Changing an antibody's interface with a 4Fe-4S binding protein

The target is a 4Fe-4S binding protein, or possibly one domain of it. Its site is made of short helices, cysteine-rich loops and a little strand, and presents both greasy and charged side chains. The binder is an antibody Fv. All structures and binding outcomes here are predictions from modeled complexes, not measurements.

Target sequence: MGTWSTAKPVLKGKCTFCLFCWVFCPEGAISQDEANRKVTFNFEDCKGCGICVRECPTKAIEMVEVEGGR

Starting binder: VH: QVQLVQSGAEVKKPGASVKVSCKVSGYIITNLIIHWVRQAPGKGLEWMGGFNARTRLAIYAQKFQGRVTMTEDTSTDTAYMELSSLRSEDTAVYYCATTDLSSSSLYPMDPWGRGTLVTVSS VL: QSALTQPPSASGSPGQSVTISCTGTSSDIGGNDYVSWYQQHPGKAPKLMIYEVSKRASGVPDRFSGSKSGNTASLTVSGLQAEDEADYYCSSEDYITSSIVFGTGTKVTVL

Predicted complex (target, then binder):
Amino acid sequence: MGTWSTAKPVLKGKCTFCLFCWVFCPEGAISQDEANRKVTFNFEDCKGCGICVRECPTKAIEMVEVEGGR
Amino acid sequence: QVQLVQSGAEVKKPGASVKVSCKVSGYIITNLIIHWVRQAPGKGLEWMGGFNARTRLAIYAQKFQGRVTMTEDTSTDTAYMELSSLRSEDTAVYYCATTDLSSSSLYPMDPWGRGTLVTVSS
Amino acid sequence: QSALTQPPSASGSPGQSVTISCTGTSSDIGGNDYVSWYQQHPGKAPKLMIYEVSKRASGVPDRFSGSKSGNTASLTVSGLQAEDEADYYCSSEDYITSSIVFGTGTKVTVL
């Protein structure tokens, strides 16, 4: 149920590059962007568990609905 | 429930390495973050790093970067922490502790192993 | 690596309240809600008491409570009992050092 939209993480605030979300992601769907000192998300690998939102100390990550998601 | 059984006490000489094990029983290790925390005699707790047993990614505390390696063996449900180039100030009890990534509570470190005493003496 | 500052000791009589402070910076206590408290009896492993500032772990009596204001977290033990005599450590994520930091520890004595 809900196959038409799947919540995925996006940066909405300033990433501090603390990497807690990166190490805690159970799917390994988060990558480091060293040049810009922020994290990026692989939506194809992400299962939408929301752990990264809970673990972000500055609340920089939000879950957003993705139309036509799987 | 989850039980963490750590390897026995070790005595090492300066310059050697030590590898402490933490066997997870009663649960799937790949749902866990394994933290390693040490405590020198009469001193406080010191976090060494955290290891995601599913993805095998780790964050190491800066103090231990380059000397510590955290690994796991899924076939035995056992996590390992190896500390190299040992010094006398590395004498401590070494604990493993877990965060269950599948739990709605996401307890930061619960449960803990009973600890492994590593003594470094010349 | 900086530790969070706690008083080295605190004491109270049975039935009284004891409050332990834990002072950090804006990068740890002041900057997030991932503050926890651990109880450690002599010769034993630490035990999680409080997580996310004020939530009690399973099985922890409601006489244990946590709070924070600014860069300081507090643990209050009300209705002090003999078994509460232990060392107490606060802990926080630190988003500048990408680490988990512990407090210096407080020895609670029941008089």

Numbering is sequential along each chain. Binder positions are labeled heavy-chain or light-chain, and unlabeled residues belong to the target. Each step is made on, and compared with, the best design so far.

Step 1 combines heavy-chain I28T and Y107W with light-chain N32H. Neither heavy-chain residue has a steady target contact, while the light-chain asparagine rests on Pro57. Applied to this binder, the swaps are predicted to benefit binding, and they are carried forward. The tryptophan in CDR-H3 lies against Phe20, Phe24 and Glu55 and hydrogen-bonds to Glu55. The histidine stays on Pro57, and the threonine makes no steady contact. A broad ring with an NH donor plausibly suits this aromatic and acidic patch, though no swap is tested alone.

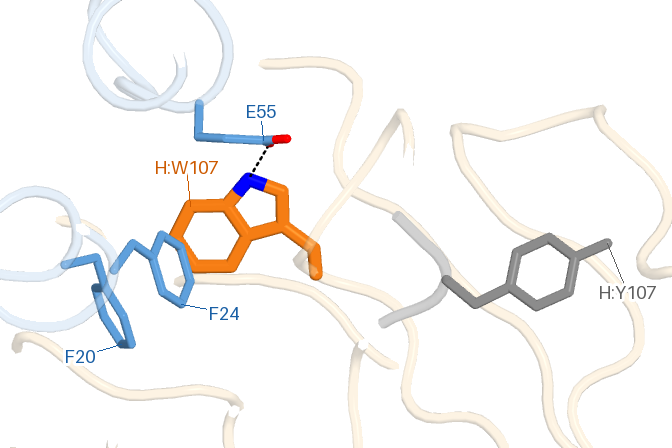
Heavy-chain Y107W near Phe20, Phe24 and Glu55, with the old binder laid onto the new pose, the old side chain gray, the new one orange and target residues blue. In every panel, a dashed line is a polar contact in that particular model; a bond that most other predictions lack is treated as absent in the text.

Step 2 makes heavy-chain N52I, R54S and L57M in CDR-H2. The asparagine hydrogen-bonds to the backbone of Val23 and Cys25, the arginine leans on Pro26, and the leucine on Trp22. The prediction is that this badly hurts binding. No reliable docking emerges, so there are no new contacts to read. One suspect is the isoleucine, whose side chain cannot hydrogen-bond.

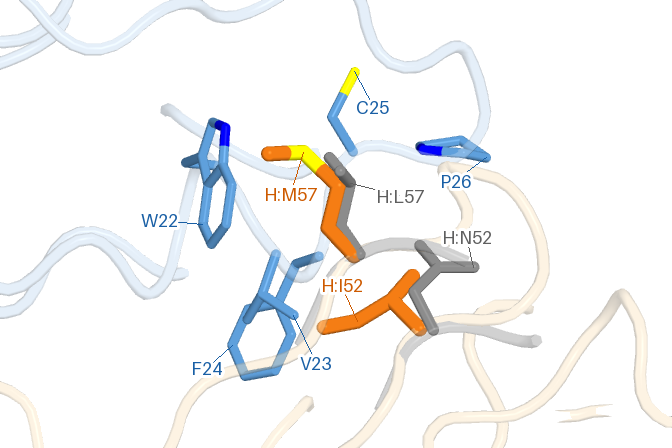
Heavy-chain N52I and L57M, laid onto the earlier design's pose, beside the stretch from Trp22 to Pro26.

Step 3 pairs heavy-chain L57K, where leucine meets Trp22, with light-chain S98A, where serine meets Cys18. Introduce these and the predicted binding improves, making this the best design so far. The lysine still covers Trp22 and adds a hydrogen bond to the Ile30 backbone, while the alanine stays on Cys18. Lysine may fit because it offers a greasy stem and a polar tip.

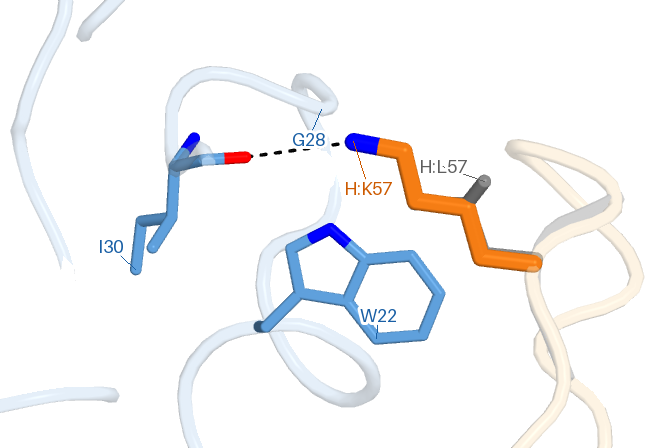
Heavy-chain L57K with Trp22, Gly28 and Ile30.

Step 4 tries heavy-chain A58P and light-chain Y95A. The alanine only grazes Trp22 and Val23, whereas the CDR-L3 tyrosine lies across Thr16, Pro57 and Thr58, with a backbone hydrogen bond to Thr16. The pair is predicted to be highly detrimental. The proline remains peripheral, and the new alanine reaches only Pro57. Losing a ring that spans two target loops is a likely cost, although proline could also strain CDR-H2.

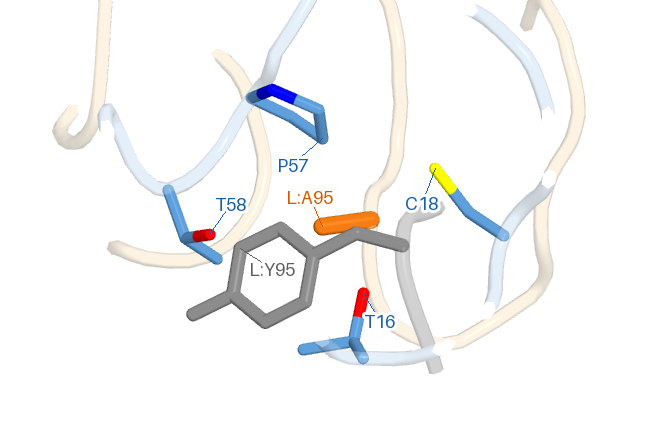
Light-chain Y95A with Thr16, Cys18, Pro57 and Thr58.

Step 5 makes heavy-chain I33V and I59F. The first isoleucine touches Phe24, and the second nestles among Leu19, Phe20, Trp22 and Val23. In the model, these swaps seem to hurt binding severely, and the complex has no dependable arrangement. Both remain hydrophobic, so shape may be the problem: valine could fall short, or phenylalanine could crowd the helix.

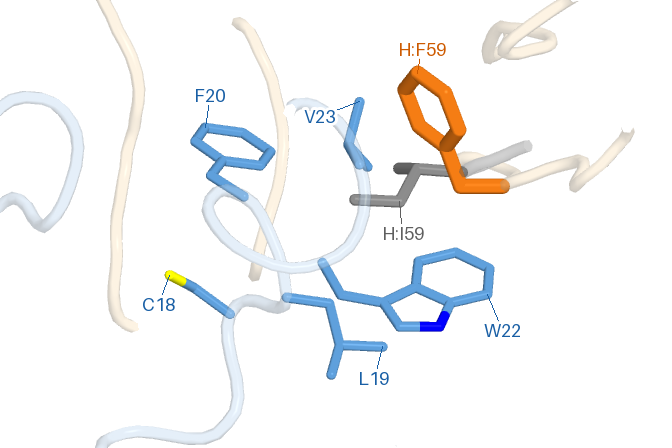
Heavy-chain I59F with Leu19, Phe20, Trp22 and Val23.

Step 6 brings heavy-chain L106Y and light-chain I100G. The leucine contacts Phe24 and Glu55, with a backbone hydrogen bond to the latter, and the isoleucine sits against Phe20. What follows is a decline in predicted binding. The tyrosine reaches further, to Cys21 and Ile51, but the backbone bond goes, and glycine leaves Phe20. The added reach apparently fails to repay those losses.

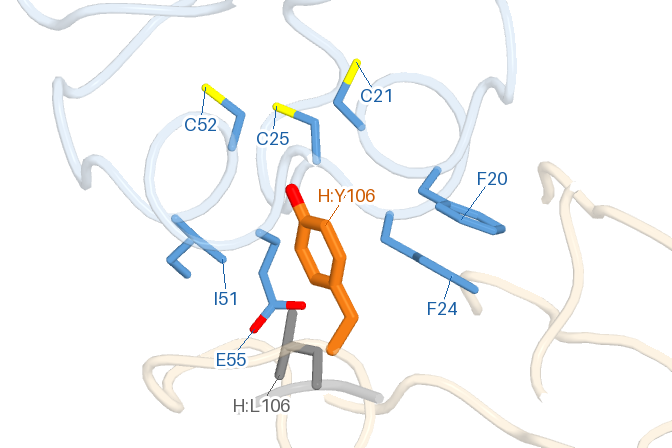
Heavy-chain L106Y with Cys21, Phe24, Ile51 and Glu55.

Step 7 joins heavy-chain W107V to light-chain E93A. The tryptophan engages Phe20, Phe24 and Glu55, and the glutamate touches Phe20 and Pro57. Applied together, they are predicted to be very damaging, leaving no trustworthy model of the complex. Valine has neither the area nor the donor of tryptophan, a plausible cause, but this step cannot separate the swaps.

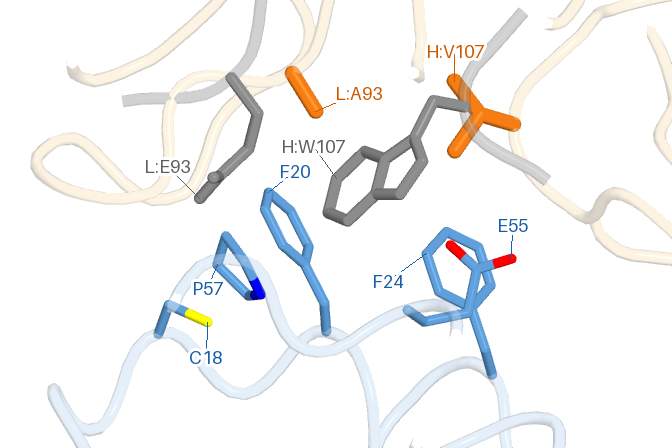
Heavy-chain W107V and light-chain E93A with Phe20, Phe24, Glu55 and Pro57.

Step 8 makes light-chain Y34N and S99Q. The CDR-L1 tyrosine hydrogen-bonds to the backbone of Arg54, Glu55 and Cys56 and lies along Glu55 to Pro57, while the serine just brushes Phe20. The computed verdict is much weaker binding. The glutamine stays marginal, and the asparagine holds no steady contact, probably because it is too short.

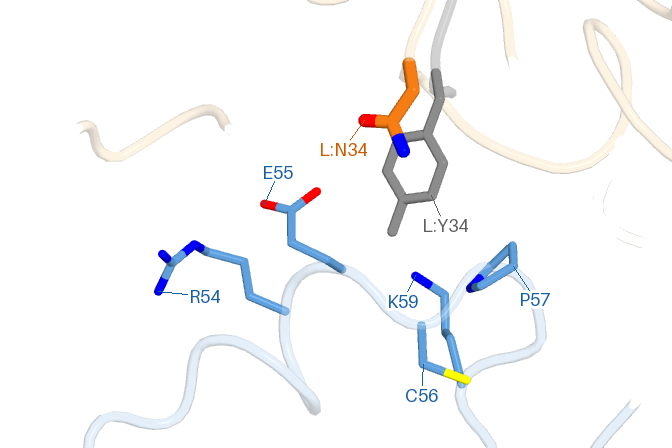
Light-chain Y34N with Arg54, Glu55, Cys56 and Pro57.

Step 9 revisits heavy-chain A58P and light-chain Y95A, adding light-chain T97I. As before, the alanine is peripheral and the tyrosine covers Thr16, Pro57 and Thr58; the threonine has no steady partner. Introduce all three and predicted binding falls steeply. The new alanine keeps the Thr16 backbone bond but packs only against Pro57, and the isoleucine finds no partner. That bond evidently is not enough to rescue the combination.

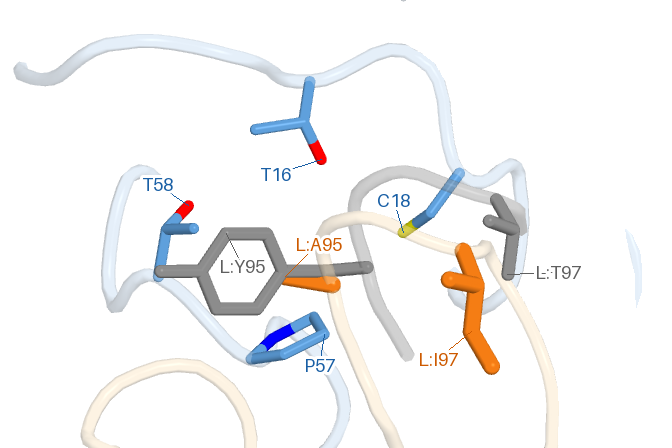
Light-chain Y95A and T97I with Thr16, Cys18, Pro57 and Thr58.

Step 10 tests light-chain Y34R and I100M, replacing the tyrosine along Arg54 to Pro57 and the isoleucine on Phe20. These are predicted to be detrimental to binding. The arginine keeps backbone bonds to Arg54 and Glu55 but leaves Cys56 and Pro57. The methionine does not hold Phe20, and heavy-chain Trp107 stops packing against Glu55. Looser packing may outweigh the retained bonds.

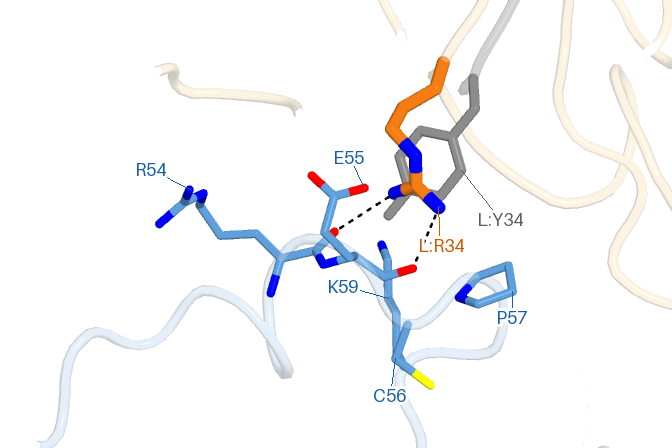
Light-chain Y34R with Arg54, Glu55, Cys56 and Pro57.

Step 11 makes heavy-chain G50R and K57R. The glycine skims Val23, and the lysine contacts Trp22 and the Ile30 backbone. The model suggests that this hurts binding greatly. Yet the first arginine presses on Val23 and Phe24, and the second bonds to the backbone of Trp22, Gly28 and Ile30. Heavy-chain Trp47 and Ile59 both lose Phe20, so a bulky charge in the glycine's place may be displacing its neighbors.

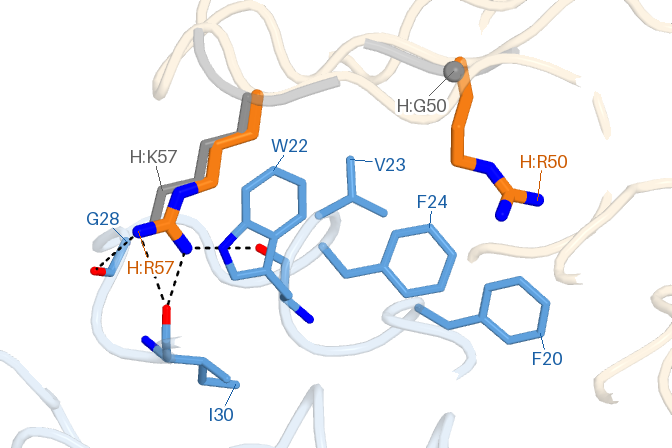
Heavy-chain G50R and K57R with Phe20, Trp22, Val23, Phe24, Gly28 and Ile30.

Step 12 combines heavy-chain I59V, at the contact with Leu19, Phe20, Trp22 and Val23, and light-chain Y95M, at the contact with Thr16, Pro57 and Thr58. The result is a large drop in predicted binding, with no convincing placement of the binder. Trimming one packing residue while removing the other's ring may weaken both sides of the interface.

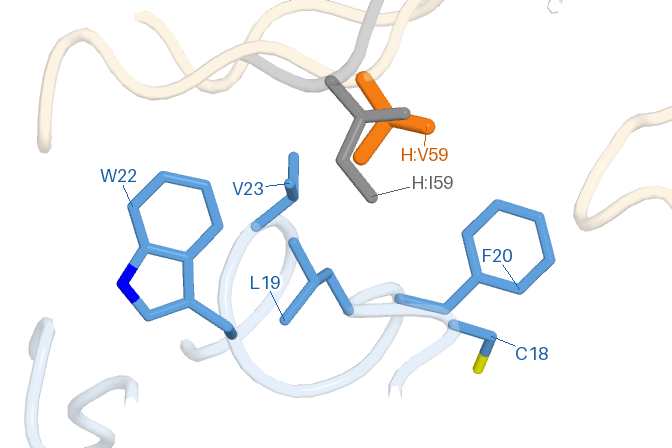
Heavy-chain I59V with Leu19, Phe20, Trp22 and Val23.

Step 13 makes heavy-chain S104G and light-chain I100V. The serine has a backbone hydrogen bond with Arg54, and the isoleucine touches Phe20. On this binder, the swaps are expected to be strongly detrimental. Glycine hardly meets Arg54, valine misses Phe20, and heavy-chain Leu106 and Trp107 lose some of their hold on Glu55. A more flexible CDR-H3, poorer cover of Phe20, or both could be responsible.

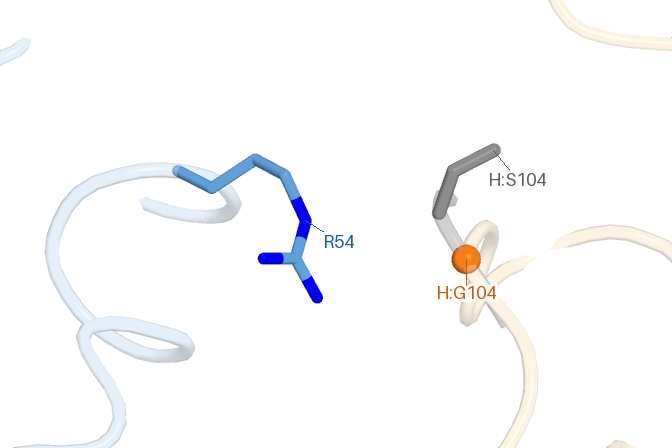
Heavy-chain S104G with Arg54.

Step 14 pairs light-chain Y34H and E93A. The tyrosine runs along Arg54 to Pro57, and the glutamate touches Phe20 and Pro57. In the prediction, these seem to help binding, and this becomes the best design so far. The histidine keeps only Glu55, through packing and a backbone bond, and the alanine has no steady contact. Heavy-chain Trp107 now reaches Pro57.

The contacts explain this only partly, since heavy-chain Arg54 loses a salt bridge with Glu27 and light-chain Glu52 comes close to the similarly charged Glu55. Removing a charge beside Phe20 and making room for the tryptophan may compensate. Because E93A is tolerated here, W107V looks the likelier cause in step 7.

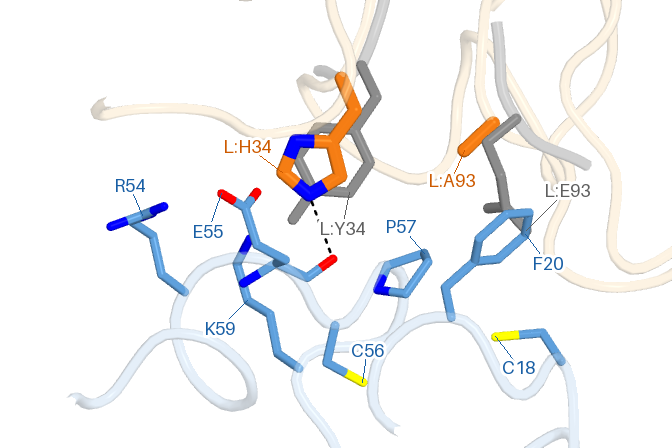
Light-chain Y34H and E93A with Phe20, Arg54, Glu55, Cys56 and Pro57.

Step 15 makes heavy-chain L101Y and S105Y. The leucine lightly touches Phe24, Pro26 and Ile51, and the serine is just as loosely placed by Arg54 and Glu55. Introduce both and computed binding declines sharply. The first tyrosine bonds to the Phe24 backbone and meets Pro26, while the second lies on Arg54. However, heavy-chain Ser103 loses its backbone bond with Arg54 and heavy-chain Trp47 leaves Phe20, hinting that the rings shift the fit.

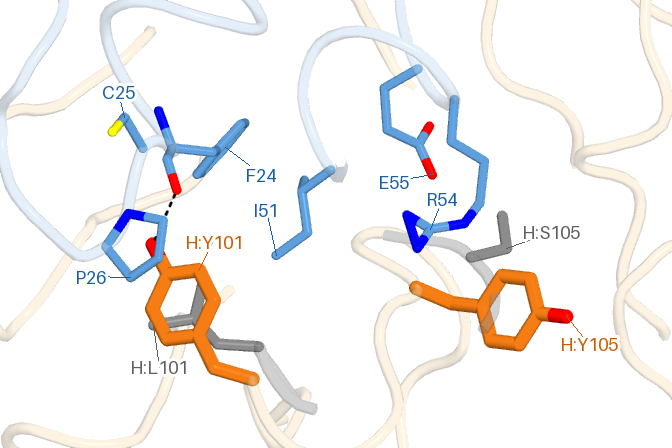
Heavy-chain L101Y and S105Y with Phe24, Pro26, Ile51, Arg54 and Glu55.

Step 16 combines heavy-chain T55Y and L106Y with light-chain A98I. The threonine skirts Cys25 to Gly28, the leucine holds Phe24 and Glu55, and the alanine touches Cys18. The set is predicted to be very unfavorable for binding. Heavy-chain Tyr55 gains Glu27 and Gly28, and the isoleucine adds Phe20, but heavy-chain Tyr106 packs only on Ile51. As in step 6, the Glu55 backbone bond disappears, suggesting that tyrosine seats this loop poorly.

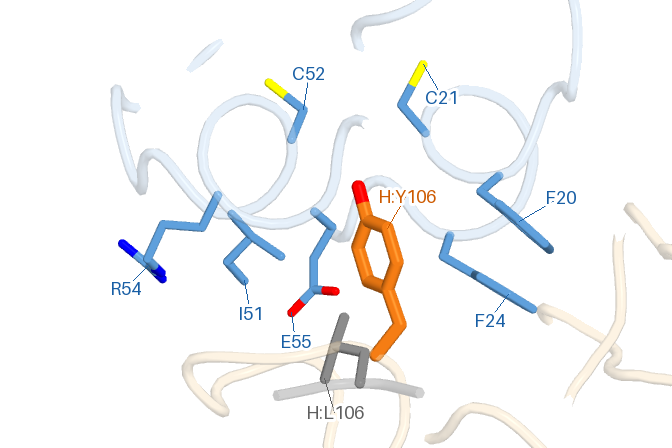
Heavy-chain L106Y with Phe24, Ile51, Arg54 and Glu55.

Step 17 tries heavy-chain S103Y and light-chain Y95N. The serine has a backbone bond with Arg54, and the tyrosine spans Thr16, Pro57 and Thr58. The modeled effect is a large loss of binding. Both backbone bonds survive and the asparagine touches Pro57 and Thr58, but packing on Thr16 goes, as does heavy-chain Trp47's contact with Phe20. The missing light-chain ring is again a plausible factor.

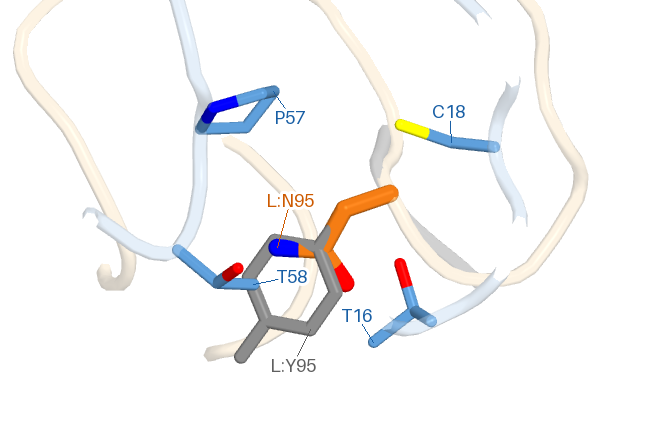
Light-chain Y95N with Thr16, Cys18, Pro57 and Thr58.

The best design overall comes from step 14. It carries heavy-chain I28T, L57K and Y107W and light-chain N32H, Y34H, E93A and S98A. It is predicted to bind far better than the starting antibody, with a confidently modeled interface.

Final binder: VH: QVQLVQSGAEVKKPGASVKVSCKVSGYTITNLIIHWVRQAPGKGLEWMGGFNARTRKAIYAQKFQGRVTMTEDTSTDTAYMELSSLRSEDTAVYYCATTDLSSSSLWPMDPWGRGTLVTVSS VL: QSALTQPPSASGSPGQSVTISCTGTSSDIGGHDHVSWYQQHPGKAPKLMIYEVSKRASGVPDRFSGSKSGNTASLTVSGLQAEDEADYYCSSADYITASIVFGTGTKVTVL

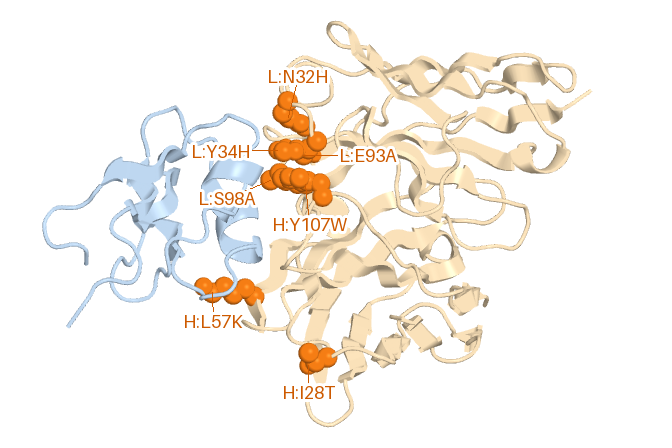
The whole final complex, with the target pale blue, the binder pale orange and side chains that differ from the start as orange spheres.

Although swaps were always tested in groups, the predictions favor a consistent pattern. The target's patch from Leu19 to Phe24 wants closely fitted hydrophobic partners: heavy-chain Ile33, Trp47 and Ile59 and light-chain Ile100, with the stem of heavy-chain Lys57 on Trp22. Heavy-chain Trp107 links that patch to Glu55 and Pro57, beside heavy-chain Leu106. Light-chain Tyr95 supplies a ring across Thr16, Pro57 and Thr58, light-chain His32 rests on Pro57, and small light-chain Ala98 suffices at Cys18.

The favored polar contacts largely involve backbone atoms. Heavy-chain Asn52 bonds to Val23 and Cys25, heavy-chain Ser103 and Ser104 to Arg54, and light-chain His34 to Glu55, while light-chain position 93 can do without its charge. The predictions argue against shrinking the large aromatics at heavy-chain 107 and light-chain 95, resizing the packing isoleucines, putting arginine at heavy-chain 50 or adding tyrosines to CDR-H3. Above all, they disfavor new contacts that come at the expense of the fit around Phe20 and Glu55.